# Swapping side chains on a minibinder for a RiboL-PSP-HEPN domain-containing protein

The starting design is a 65-residue minibinder with two main helices followed by an acid-rich stretch. It has no well-defined position on its target, a RiboL-PSP-HEPN domain-containing protein. All structures and effects described here come from a structural model, so they are plausible predictions that no experiment has checked.

Target sequence: MKSIDSVQLFQKIDSVISDIKSFTLPQSATTYLAKFLVVYICGIYEEIIESTITEMVKNLNKNEVSNFVKKSLDKLFRNPNMDKIIELFSMFENQTWMAELKNLSQSSKTALNSIVENKNSLAHGQSLSMMTISDIENYYIQSKIVIEKIDDLLLQ

Starting binder: MNLRELYEKLMELYQEIKSSENNDEDEEEKIKEFLQFLIRFIPRELSRDYDDDDDDFEELFRRFQ

Co-folded model of the target and the binder:
């Protein structure tokens, strides 16, 4: 079952995509909004993963540990491509979780990596490929499967 | 284009729409509100992201703080 926070955060992405698609704007503005959408989705994914881990830890009723975990993730966990997610989750030493993550469909993993790679290009001032709003929406639909799996595993 | 340049372009778009005084529709008001949201969001992302991406964003972050 997904956390309430994760549901609300996905709804924020859905709302932003819906708003952008409803606007009548020049092509140059649409290009900027596509770049923003990549940044926004990546940031929301970071927040979902962090919030879900923090929620799991809060269920142990140790606020000091929960606060420590949250601050550590805020500082250290960024740009959650599949490699970063696998690296983070290896620290839990749960072989079942690791197998579930590695067995996700290649399309969902590739979509996530594409979003994060495009966000990283903006961070480094590099230009990779231009993604349209439609391209990003398709990648979002596929990549959210990874994030939903994480929520399911952490909050069984 | 880097994230600082994206922020600047979104700010320019917002100012252009805000100052145009077109015979505006509900759509222009929605766009203005949406761009105000973007303008607040990007600096927050810059403050979270230091590890691999420091050079451009760290300087911008210091200037906003």
């Amino acid at each position: 079952m997904k956390s309430i926070d994760s549901v609300q955060l996905f709804q924020k992405i859905d709302s932003v995509i819906s708003d952008i698609k409803s606007f009548t704007l020049p092509q140059s503005a649409t290009t900027y909004l596509a770049k923003f959408l990549v940044v926004y989705i990546c940031g929301i994914y970071e927040e979902i993963i962090e919030s879900t881990i923090t929620e799991m830890v809060k269920n142990l009723n140790k606020n000091e540990v929960s606060n420590f975990v949250k601050k550590s993730l805020d500082k250290l966990f960024r740009n959650p491509n599949m490699d970063k997610i696998i690296e983070l989750f290896s620290m839990f030493e749960n072989q079942t979780w690791m197998a579930e993550l590695k067995n996700l469909s290649q399309s969902s993993k590739t979509a996530l990596n594409s979003i994060v790679e495009n966000k990283n290009s903006l961070a480094h001032g590099q230009s990779l490929s231009m993604m349209t709003i439609s391209d990003i929406e398709n990648y979002y639909i596929q990549s959210k499967i990874v994030i939903e799996k994480i929520d399911d595993l952490l909050l069984q | 284009m880097n994230l600082r340049e994206l922020y600047e372009k979104l700010m320019e778009l917002y100012q252009e729409i805000k100052s145009s005084e077109n015979n505006d529709e509900d759509e222009e008001e929605k766009i203005k509100e949406f761009l105000q949201f973007l303008i607040r969001f990007i600096p927050r992302e810059l403050s979270r992201d230091y590890d691999d991406d420091d050079d451009d964003f760290e300087e911008l972050f210091r200037r906003f703080q």

Each candidate applies a few swaps to the running best and is compared with it. Residues belong to the binder unless assigned to the target.

## Candidate 1: p.Leu3Tyr + p.Leu6Phe

Two leucines in the first helix, neither with a reliable target partner, become aromatic. The pair is predicted to diminish binding, so the starting design stays. The binder still finds no settled position, leaving no contacts to explain the drop.

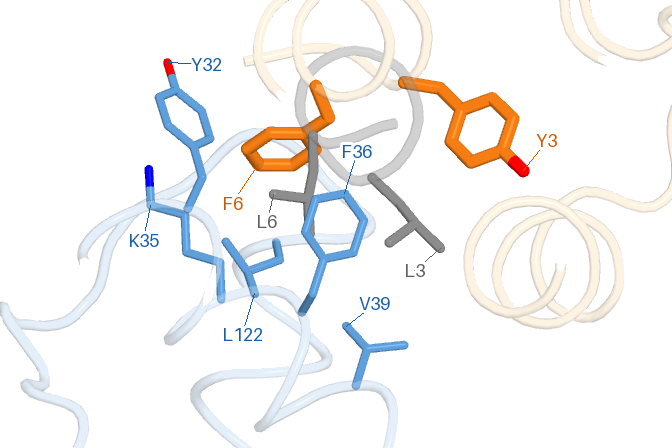
The swaps p.Leu3Tyr + p.Leu6Phe, with old side chains in gray, new ones in orange, and target residues including Tyr32, Phe36 and Leu122 in blue. These views use one predicted model apiece and draw its polar contacts as dashes; the text goes by what most predictions agree on, which may be fewer bonds.

## Candidate 2: p.Leu38Ala + p.Ile42Thr

Leu38 in the second helix shrinks to alanine, and Ile42 in the following loop becomes the more polar threonine. Neither has defined contacts beforehand. This candidate scores far above the start and becomes the running best.

The binder now docks, with Ala38 against the target's Phe36 and Thr42 grazing the same residue. A lone methyl group may let the helix approach a ring that leucine holds at a distance, though either swap could contribute.

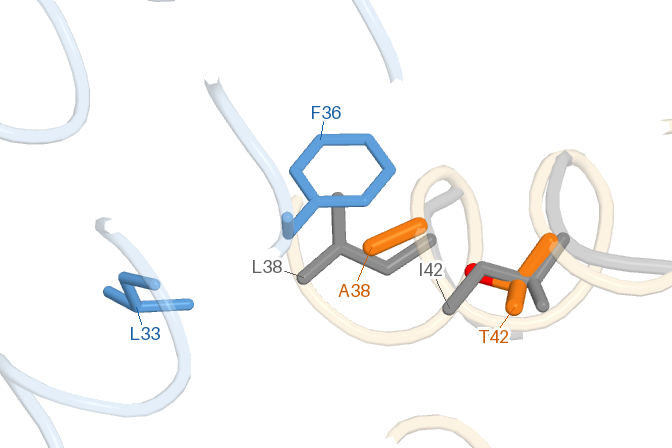
The swaps p.Leu38Ala + p.Ile42Thr beside target Leu33 and Phe36.

## Candidate 3: p.Met1Phe + p.Leu6Tyr + p.Ala38Gly

Met1 and Leu6, both resting on target Tyr32 and Lys35, gain rings, while Ala38 gives up the methyl that meets target Phe36. The combination is computed to be strongly unfavorable. The docking becomes uncertain, perhaps because the rings crowd their shared patch or glycine loosens the second helix.

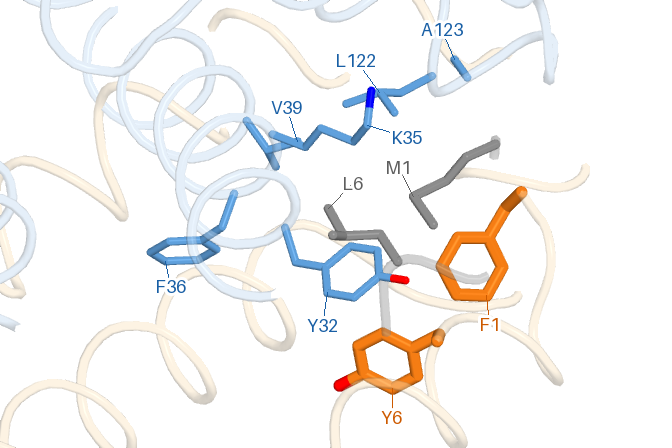
The swaps p.Met1Phe + p.Leu6Tyr laid onto the earlier pose, near target Tyr32, Lys35 and Phe36.

## Candidate 4: p.Met1Thr + p.Leu10Phe + p.Ile31Ala

Three hydrophobic contacts change: Met1 on target Tyr32 and Lys35, Leu10 on target Phe36, and Ile31 on target Phe23 and Leu25. The result scores far below the running best, and its placement is unreliable. Threonine and alanine remove nonpolar surface, while phenylalanine may overfill position 10.

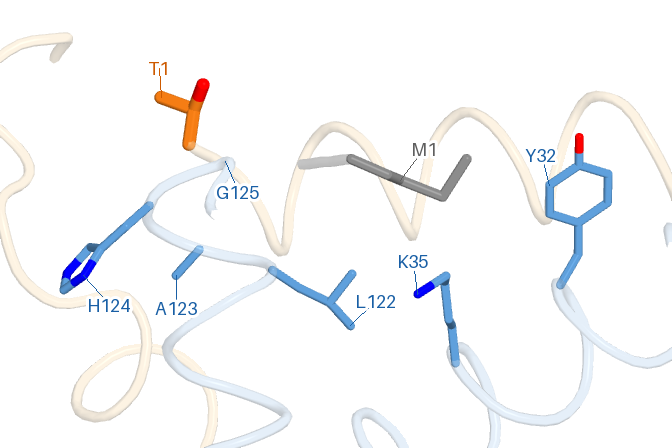
The swap p.Met1Thr laid onto the earlier pose, with target Tyr32, Lys35 and Leu122.

## Candidate 5: p.Leu13Ile + p.Ala38Leu + p.Asp51Gly

Leu13 in the first helix touches target Ala29, Ala38 meets target Phe36, and the loop residue Asp51 forms a salt bridge with target Arg78. Swapping all three is predicted to diminish binding sharply. No clear binding position remains. Restored bulk at position 38 is a plausible cause, but so are the lost charge and isoleucine's weaker preference for helices.

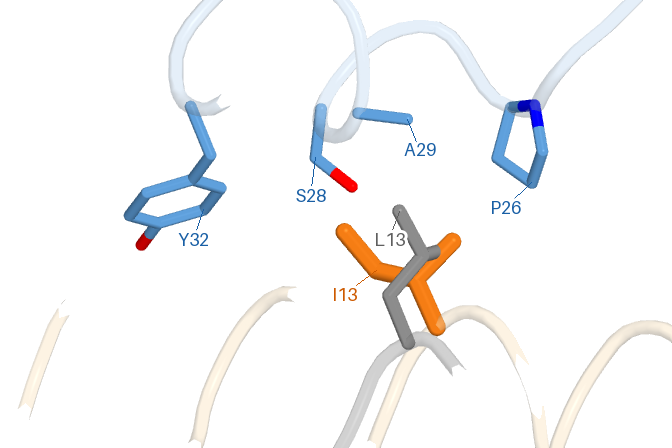
The swap p.Leu13Ile near target Pro26, Ser28, Ala29 and Tyr32.

## Candidate 6: p.Ala38Leu + p.Asp52Gly

Ala38, against target Phe36, becomes leucine, while Asp52, a loop residue with no lasting target contact, becomes glycine. This pair scores far below the running best.

Leu38 only brushes target Leu33. Although Leu6 picks up target Phe36, both Phe34 and Phe37 lose it, and Phe34 also leaves target Leu33. Leucine seems to act as a wedge that keeps its aromatic neighbors off the surface, though an effect of Gly52 cannot be excluded.

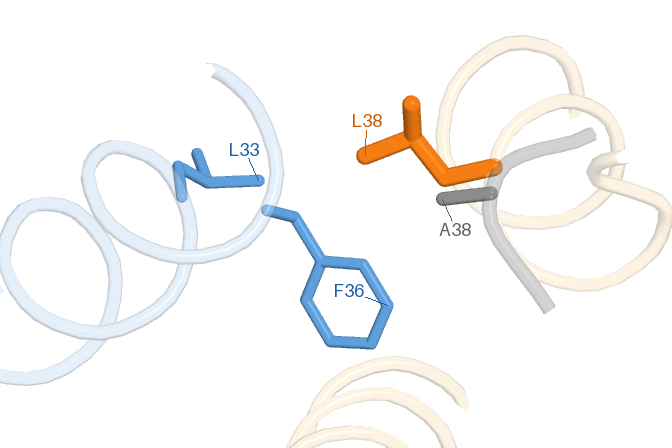
The swap p.Ala38Leu with target Leu33 and Phe36.

## Candidate 7: p.Leu6His + p.Phe34Tyr

Leu6 lies against target Tyr32 and Lys35, while Phe34 in the second helix nestles among target Val16, Asp19, Ile20, Phe23, Leu33 and Phe36. Making both more polar is computed to be highly unfavorable.

The binder shifts. Tyr34 hydrogen-bonds to target Asp19 but leaves target Leu33 and Phe36, His6 finds no steady partner, and Met1 and Leu3 lose packing. New contacts around target Pro26 and Ser28 apparently cannot repay those losses.

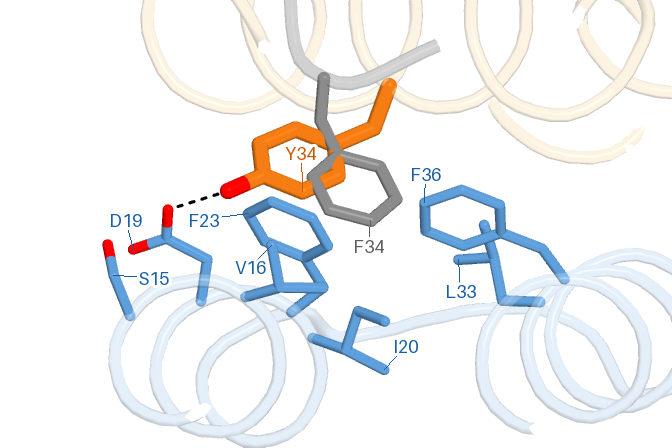
The swap p.Phe34Tyr among target Val16, Asp19, Ile20, Phe23 and Phe36.

## Candidate 8: p.Met1Leu + p.Leu3Val + p.Lys30Met

Met1 covers target Tyr32 and Lys35. Leu3 sits against target Val39, Leu122 and Ala123, sharing a backbone hydrogen bond with that leucine. Lys30 pairs with target Asp19 and leans on target Phe23. Together, the swaps are predicted to diminish binding greatly.

The model can no longer place the binder with confidence. Valine may be too short for its patch, and methionine cannot form the salt bridge.

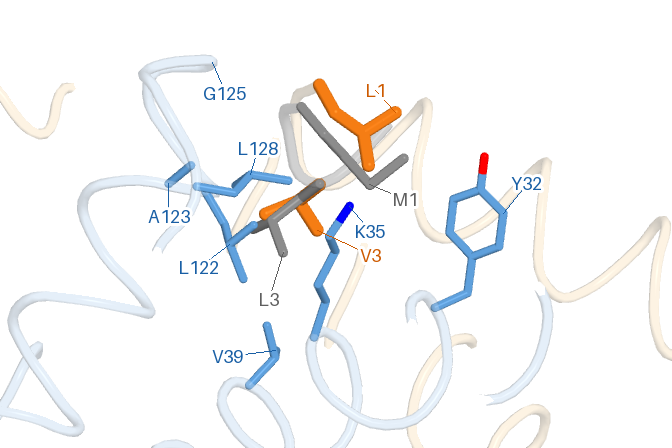
The swaps p.Met1Leu + p.Leu3Val near target Tyr32, Lys35, Val39 and Leu122.

## Candidate 9: p.Leu6Gln + p.Phe34Arg + p.Ala38Val

These swaps alter Leu6 on target Tyr32 and Lys35, Phe34 in the pocket around target Ile20, and Ala38 on target Phe36. The candidate scores far below the running best, with no definite docking. Arginine probably suits the oily pocket poorly, while glutamine sacrifices hydrophobic surface and valine adds bulk where room seems scarce.

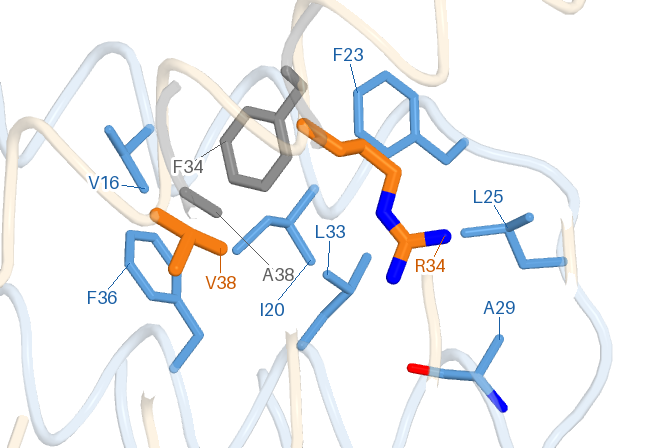
The swaps p.Phe34Arg + p.Ala38Val laid onto the earlier pose, with target Ile20, Phe23, Leu33 and Phe36.

## Candidate 10: p.Ile17Val + p.Glu28Lys + p.Lys30Arg

Ile17 in the first helix skims target Leu25. In the second, Glu28 has no regular partner, and Lys30 contacts target Asp19 and Phe23. The trio is predicted to boost binding and joins the running best.

Arg30 keeps the packing on target Phe23 and trades the salt bridge for a hydrogen bond to target Ser22. Its broad, flat tip may suit this edge of the site. Contacts at positions 17 and 28 are unchanged, but Lys28 could help by easing repulsion in an acidic stretch of the binder.

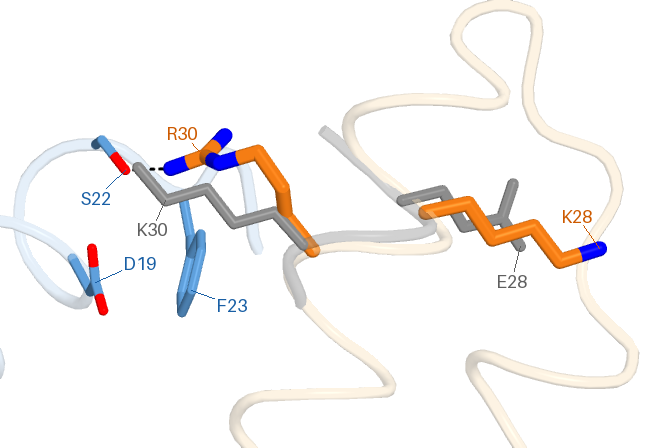
The swaps p.Glu28Lys + p.Lys30Arg with target Asp19, Ser22 and Phe23.

## Candidate 11: p.Leu13Phe + p.Phe37Tyr + p.Glu45Lys

Leu13 meets target Ala29, and Phe37 lies among target Val16, Phe36 and Tyr40. The loop residue Glu45 touches target Val39 and pairs with target Lys119, close to the target's like-charged Glu46. Replacing them is computed to be very unfavorable.

In a shifted pose, Phe13 adds contacts and Tyr37 hydrogen-bonds to target Tyr40, but Tyr37 and Phe41 are both off target Phe36. The charge reversal also removes the salt bridge. These losses likely outweigh the gains.

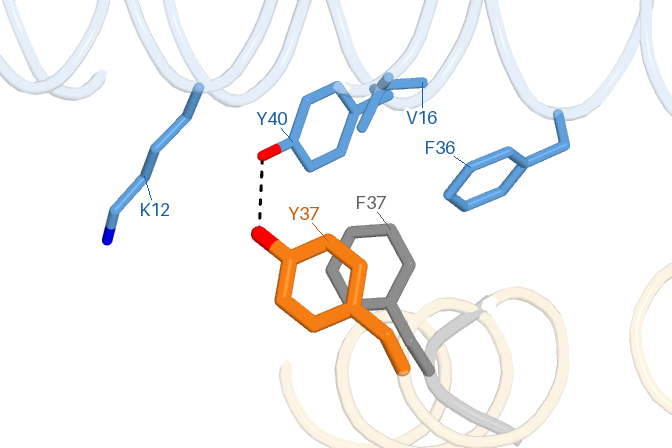
The swap p.Phe37Tyr beside target Lys12, Val16, Phe36 and Tyr40.

## Candidate 12: p.Asn2Asp + p.Arg30Lys + p.Asp52Gly

Asn2 lightly touches target Leu122 and Gly125, Arg30 engages target Ser22 and Phe23, and Asp52 has no consistent contact. With these swaps, the design scores below the running best. Lys30 lacks the hydrogen bond and hardly reaches target Phe23. Contacts at the other two positions stay the same, which suggests that arginine is the better fit here.

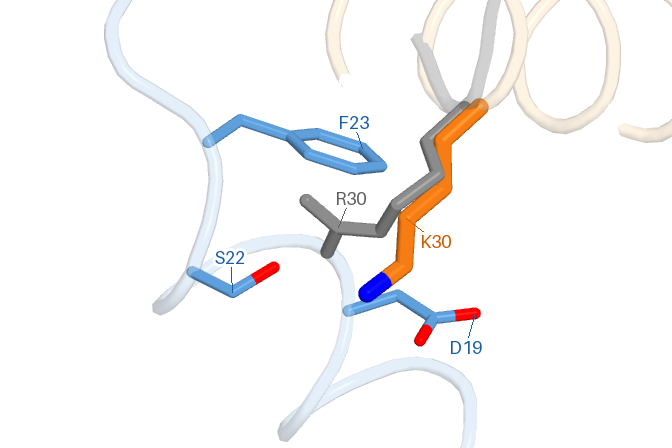
The swap p.Arg30Lys near target Asp19, Ser22 and Phe23.

## Candidate 13: p.Glu27Gln + p.Phe34Trp + p.Glu45Asp

Glu27 hydrogen-bonds to the backbone of target Thr24, Phe34 fills its hydrophobic pocket, and Glu45 contacts target Val39 and Lys119. The set is predicted to diminish binding.

As the pose moves, Gln27 exchanges its hydrogen bond for packing on target Phe23. Trp34 bonds to target Asp19 but loses target Leu33, and Asp45 keeps only its salt bridge. The larger ring may fit less neatly, and new links from Arg44 to target Glu46 and Arg78 do not appear to compensate.

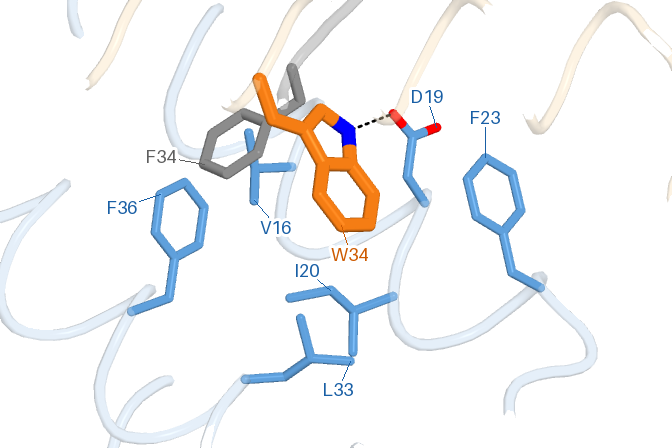
The swap p.Phe34Trp, with the old binder laid onto the new pose, among target Val16, Asp19, Phe23 and Leu33.

## Candidate 14: p.Glu12Asp + p.Ser47Arg + p.Asp49Glu

Glu12 in the first helix and Ser47 in the loop have no stable target contacts, while Asp49 just reaches target Arg78. These swaps are computed to be favorable, and all three enter the running best.

Arg47 forms a salt bridge with target Asp74. The binder resettles, bringing Pro43 onto target Val39 and Arg44 into salt bridges with target Glu46 and Glu50. Asp12 stays free and Glu49 merely grazes target Lys75, so better charge matching by the arginines is the likeliest explanation.

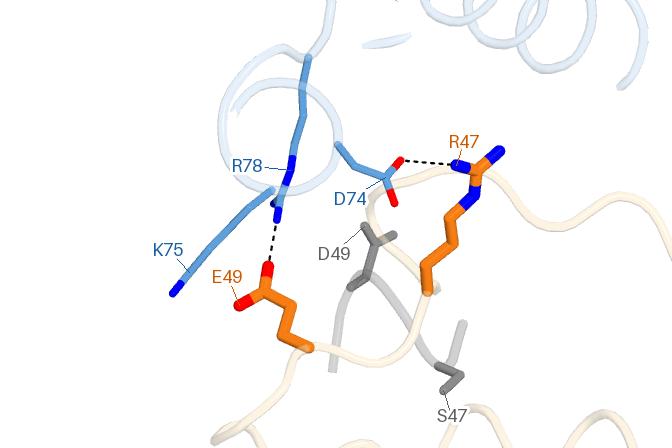
The swaps p.Ser47Arg + p.Asp49Glu, with the old binder laid onto the new pose, near target Asp74, Lys75 and Arg78.

## Candidate 15: p.Arg30Leu + p.Phe37Gly

Arg30, on target Ser22 and Phe23, becomes leucine. Phe37, on target Val16, Phe36 and Tyr40, loses its side chain. The pair is predicted to diminish binding severely, and no dependable pose emerges. Glycine probably leaves a cavity and weakens the helix, while leucine cannot supply arginine's hydrogen bond.

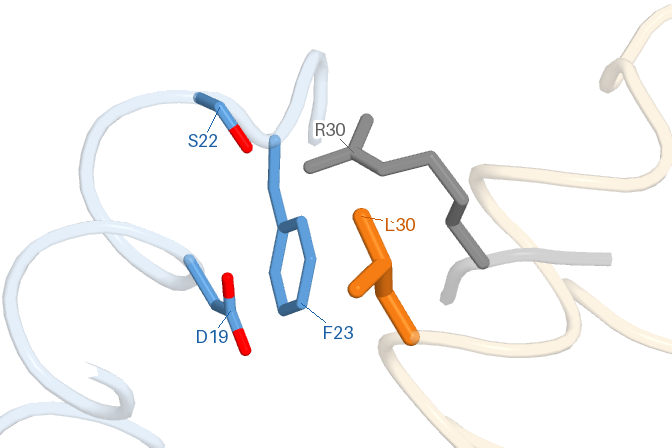
The swap p.Arg30Leu with target Asp19, Ser22 and Phe23.

## Candidate 16: p.Asn2Asp + p.Asn23Tyr + p.Asp51Asn

Three loop residues change. Asn2 brushes target Leu122 and Gly125, while Asn23 and, in the current pose, Asp51 lack steady partners. The candidate scores about level with the running best and is not carried forward.

Asp2 keeps the same light contacts, and Tyr23 gains packing on target Leu25. That gain may be offset by Arg44 now lying near the target's like-charged Arg78, or these peripheral positions may simply matter little.

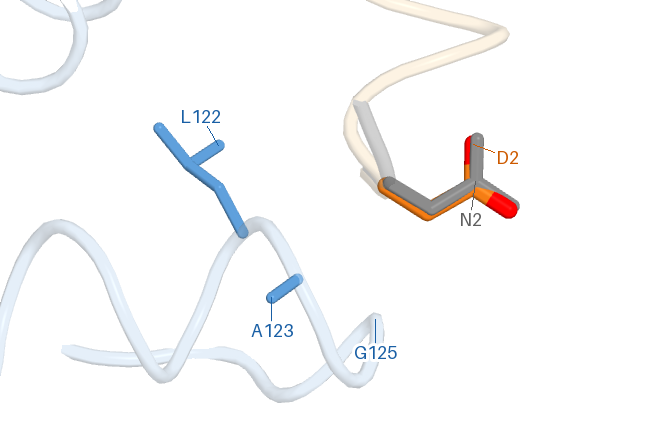
The swap p.Asn2Asp beside target Leu122, Ala123 and Gly125.

## Candidate 17: p.Glu27Gln + p.Phe34Tyr + p.Glu49Pro

Glu27 bonds to the backbone of target Thr24, Phe34 sits among target Val16, Asp19, Ile20, Phe23 and Phe36, and Glu49 skims target Lys75. This combination scores far below the running best, and its docking is unresolved. As in candidate 7, the pocket may resist a hydroxyl group, although Gln27 or a proline-constrained loop could also be responsible.

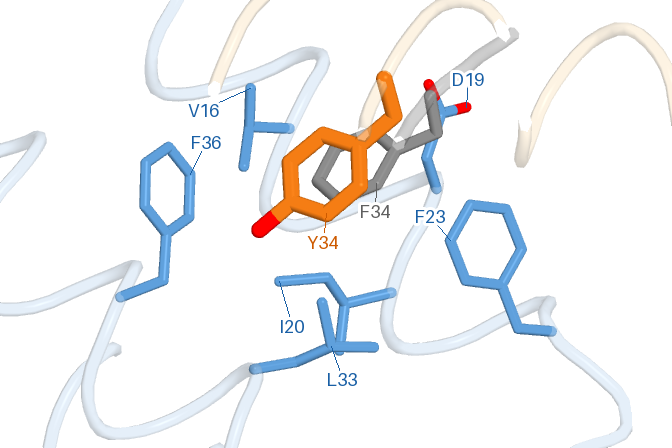
The swap p.Phe34Tyr with target Val16, Asp19, Ile20, Phe23 and Phe36.

## Candidate 18: p.Lys9Val + p.Phe34His + p.Glu45Gln

Lys9 rests on target Tyr32, Phe34 occupies its pocket, and Glu45 links to target Asn79 and Lys119. Swapping them is computed to be strongly unfavorable.

Val9 keeps its contact, but His34 retains only target Val16, and Gln45 holds target Lys119 by a hydrogen bond in place of a salt bridge. The binder shifts, costing Met1, Leu3 and Leu6 some packing. The smaller, more polar histidine probably underfills the pocket.

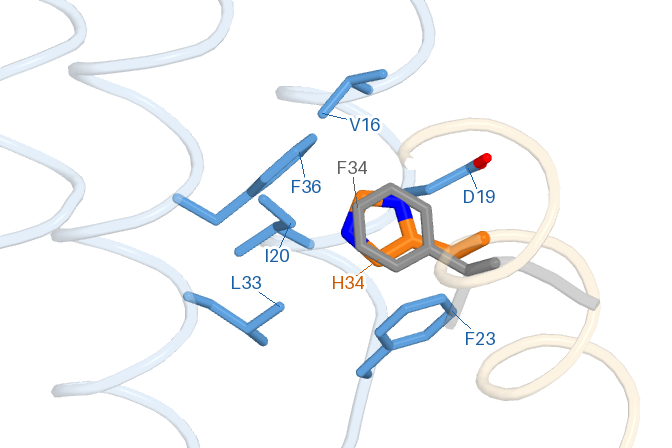
The swap p.Phe34His among target Val16, Asp19, Ile20, Phe23 and Phe36.

## The overall best: p.Glu12Asp + p.Ile17Val + p.Glu28Lys + p.Lys30Arg + p.Leu38Ala + p.Ile42Thr + p.Ser47Arg + p.Asp49Glu

Candidate 14, which inherits the swaps of candidates 2 and 10, is the overall best. It scores far above the start, and its interface is predicted with confidence.

Final binder: MNLRELYEKLMDLYQEVKSSENNDEDEKERIKEFLQFAIRFTPRELRREYDDDDDDFEELFRRFQ

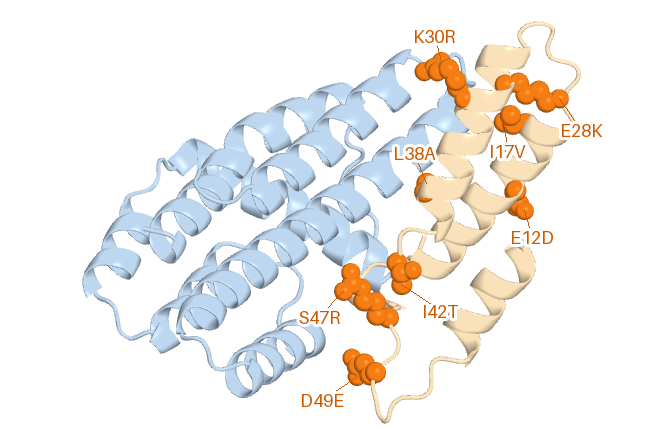
The whole final complex, with the target in pale blue, the binder in pale orange, and side chains that differ from the start as orange spheres.

## What this target wants from a binder

The predictions favor a hydrophobic core around target Phe36, built from Leu10, Phe34, Phe37 and Phe41, with a small alanine at position 38 that seems to let the rings approach. Nonpolar side chains extend this surface: Met1 and Leu6 on target Tyr32 and Lys35, Leu3 on target Val39 and Leu122, Leu13 on target Ala29, and Ile31 on target Phe23 and Leu25.

At the edges, they favor matched polar partners. Glu27 and Arg30 hydrogen-bond to target Thr24 and Ser22, respectively. Arg44 and Arg47 face the target's acidic patch of Glu46, Glu50 and Asp74, while Glu45 pairs with target Lys119.

Because the swaps come in groups, single-position lessons remain inferences. Still, every candidate that replaces Phe34, Phe37, Ala38, Met1, Leu3 or Leu6 scores below its running best. The predictions therefore favor avoiding extra bulk at position 38, glycine in the second helix, and polar or charged groups in the core, even when they offer a new hydrogen bond.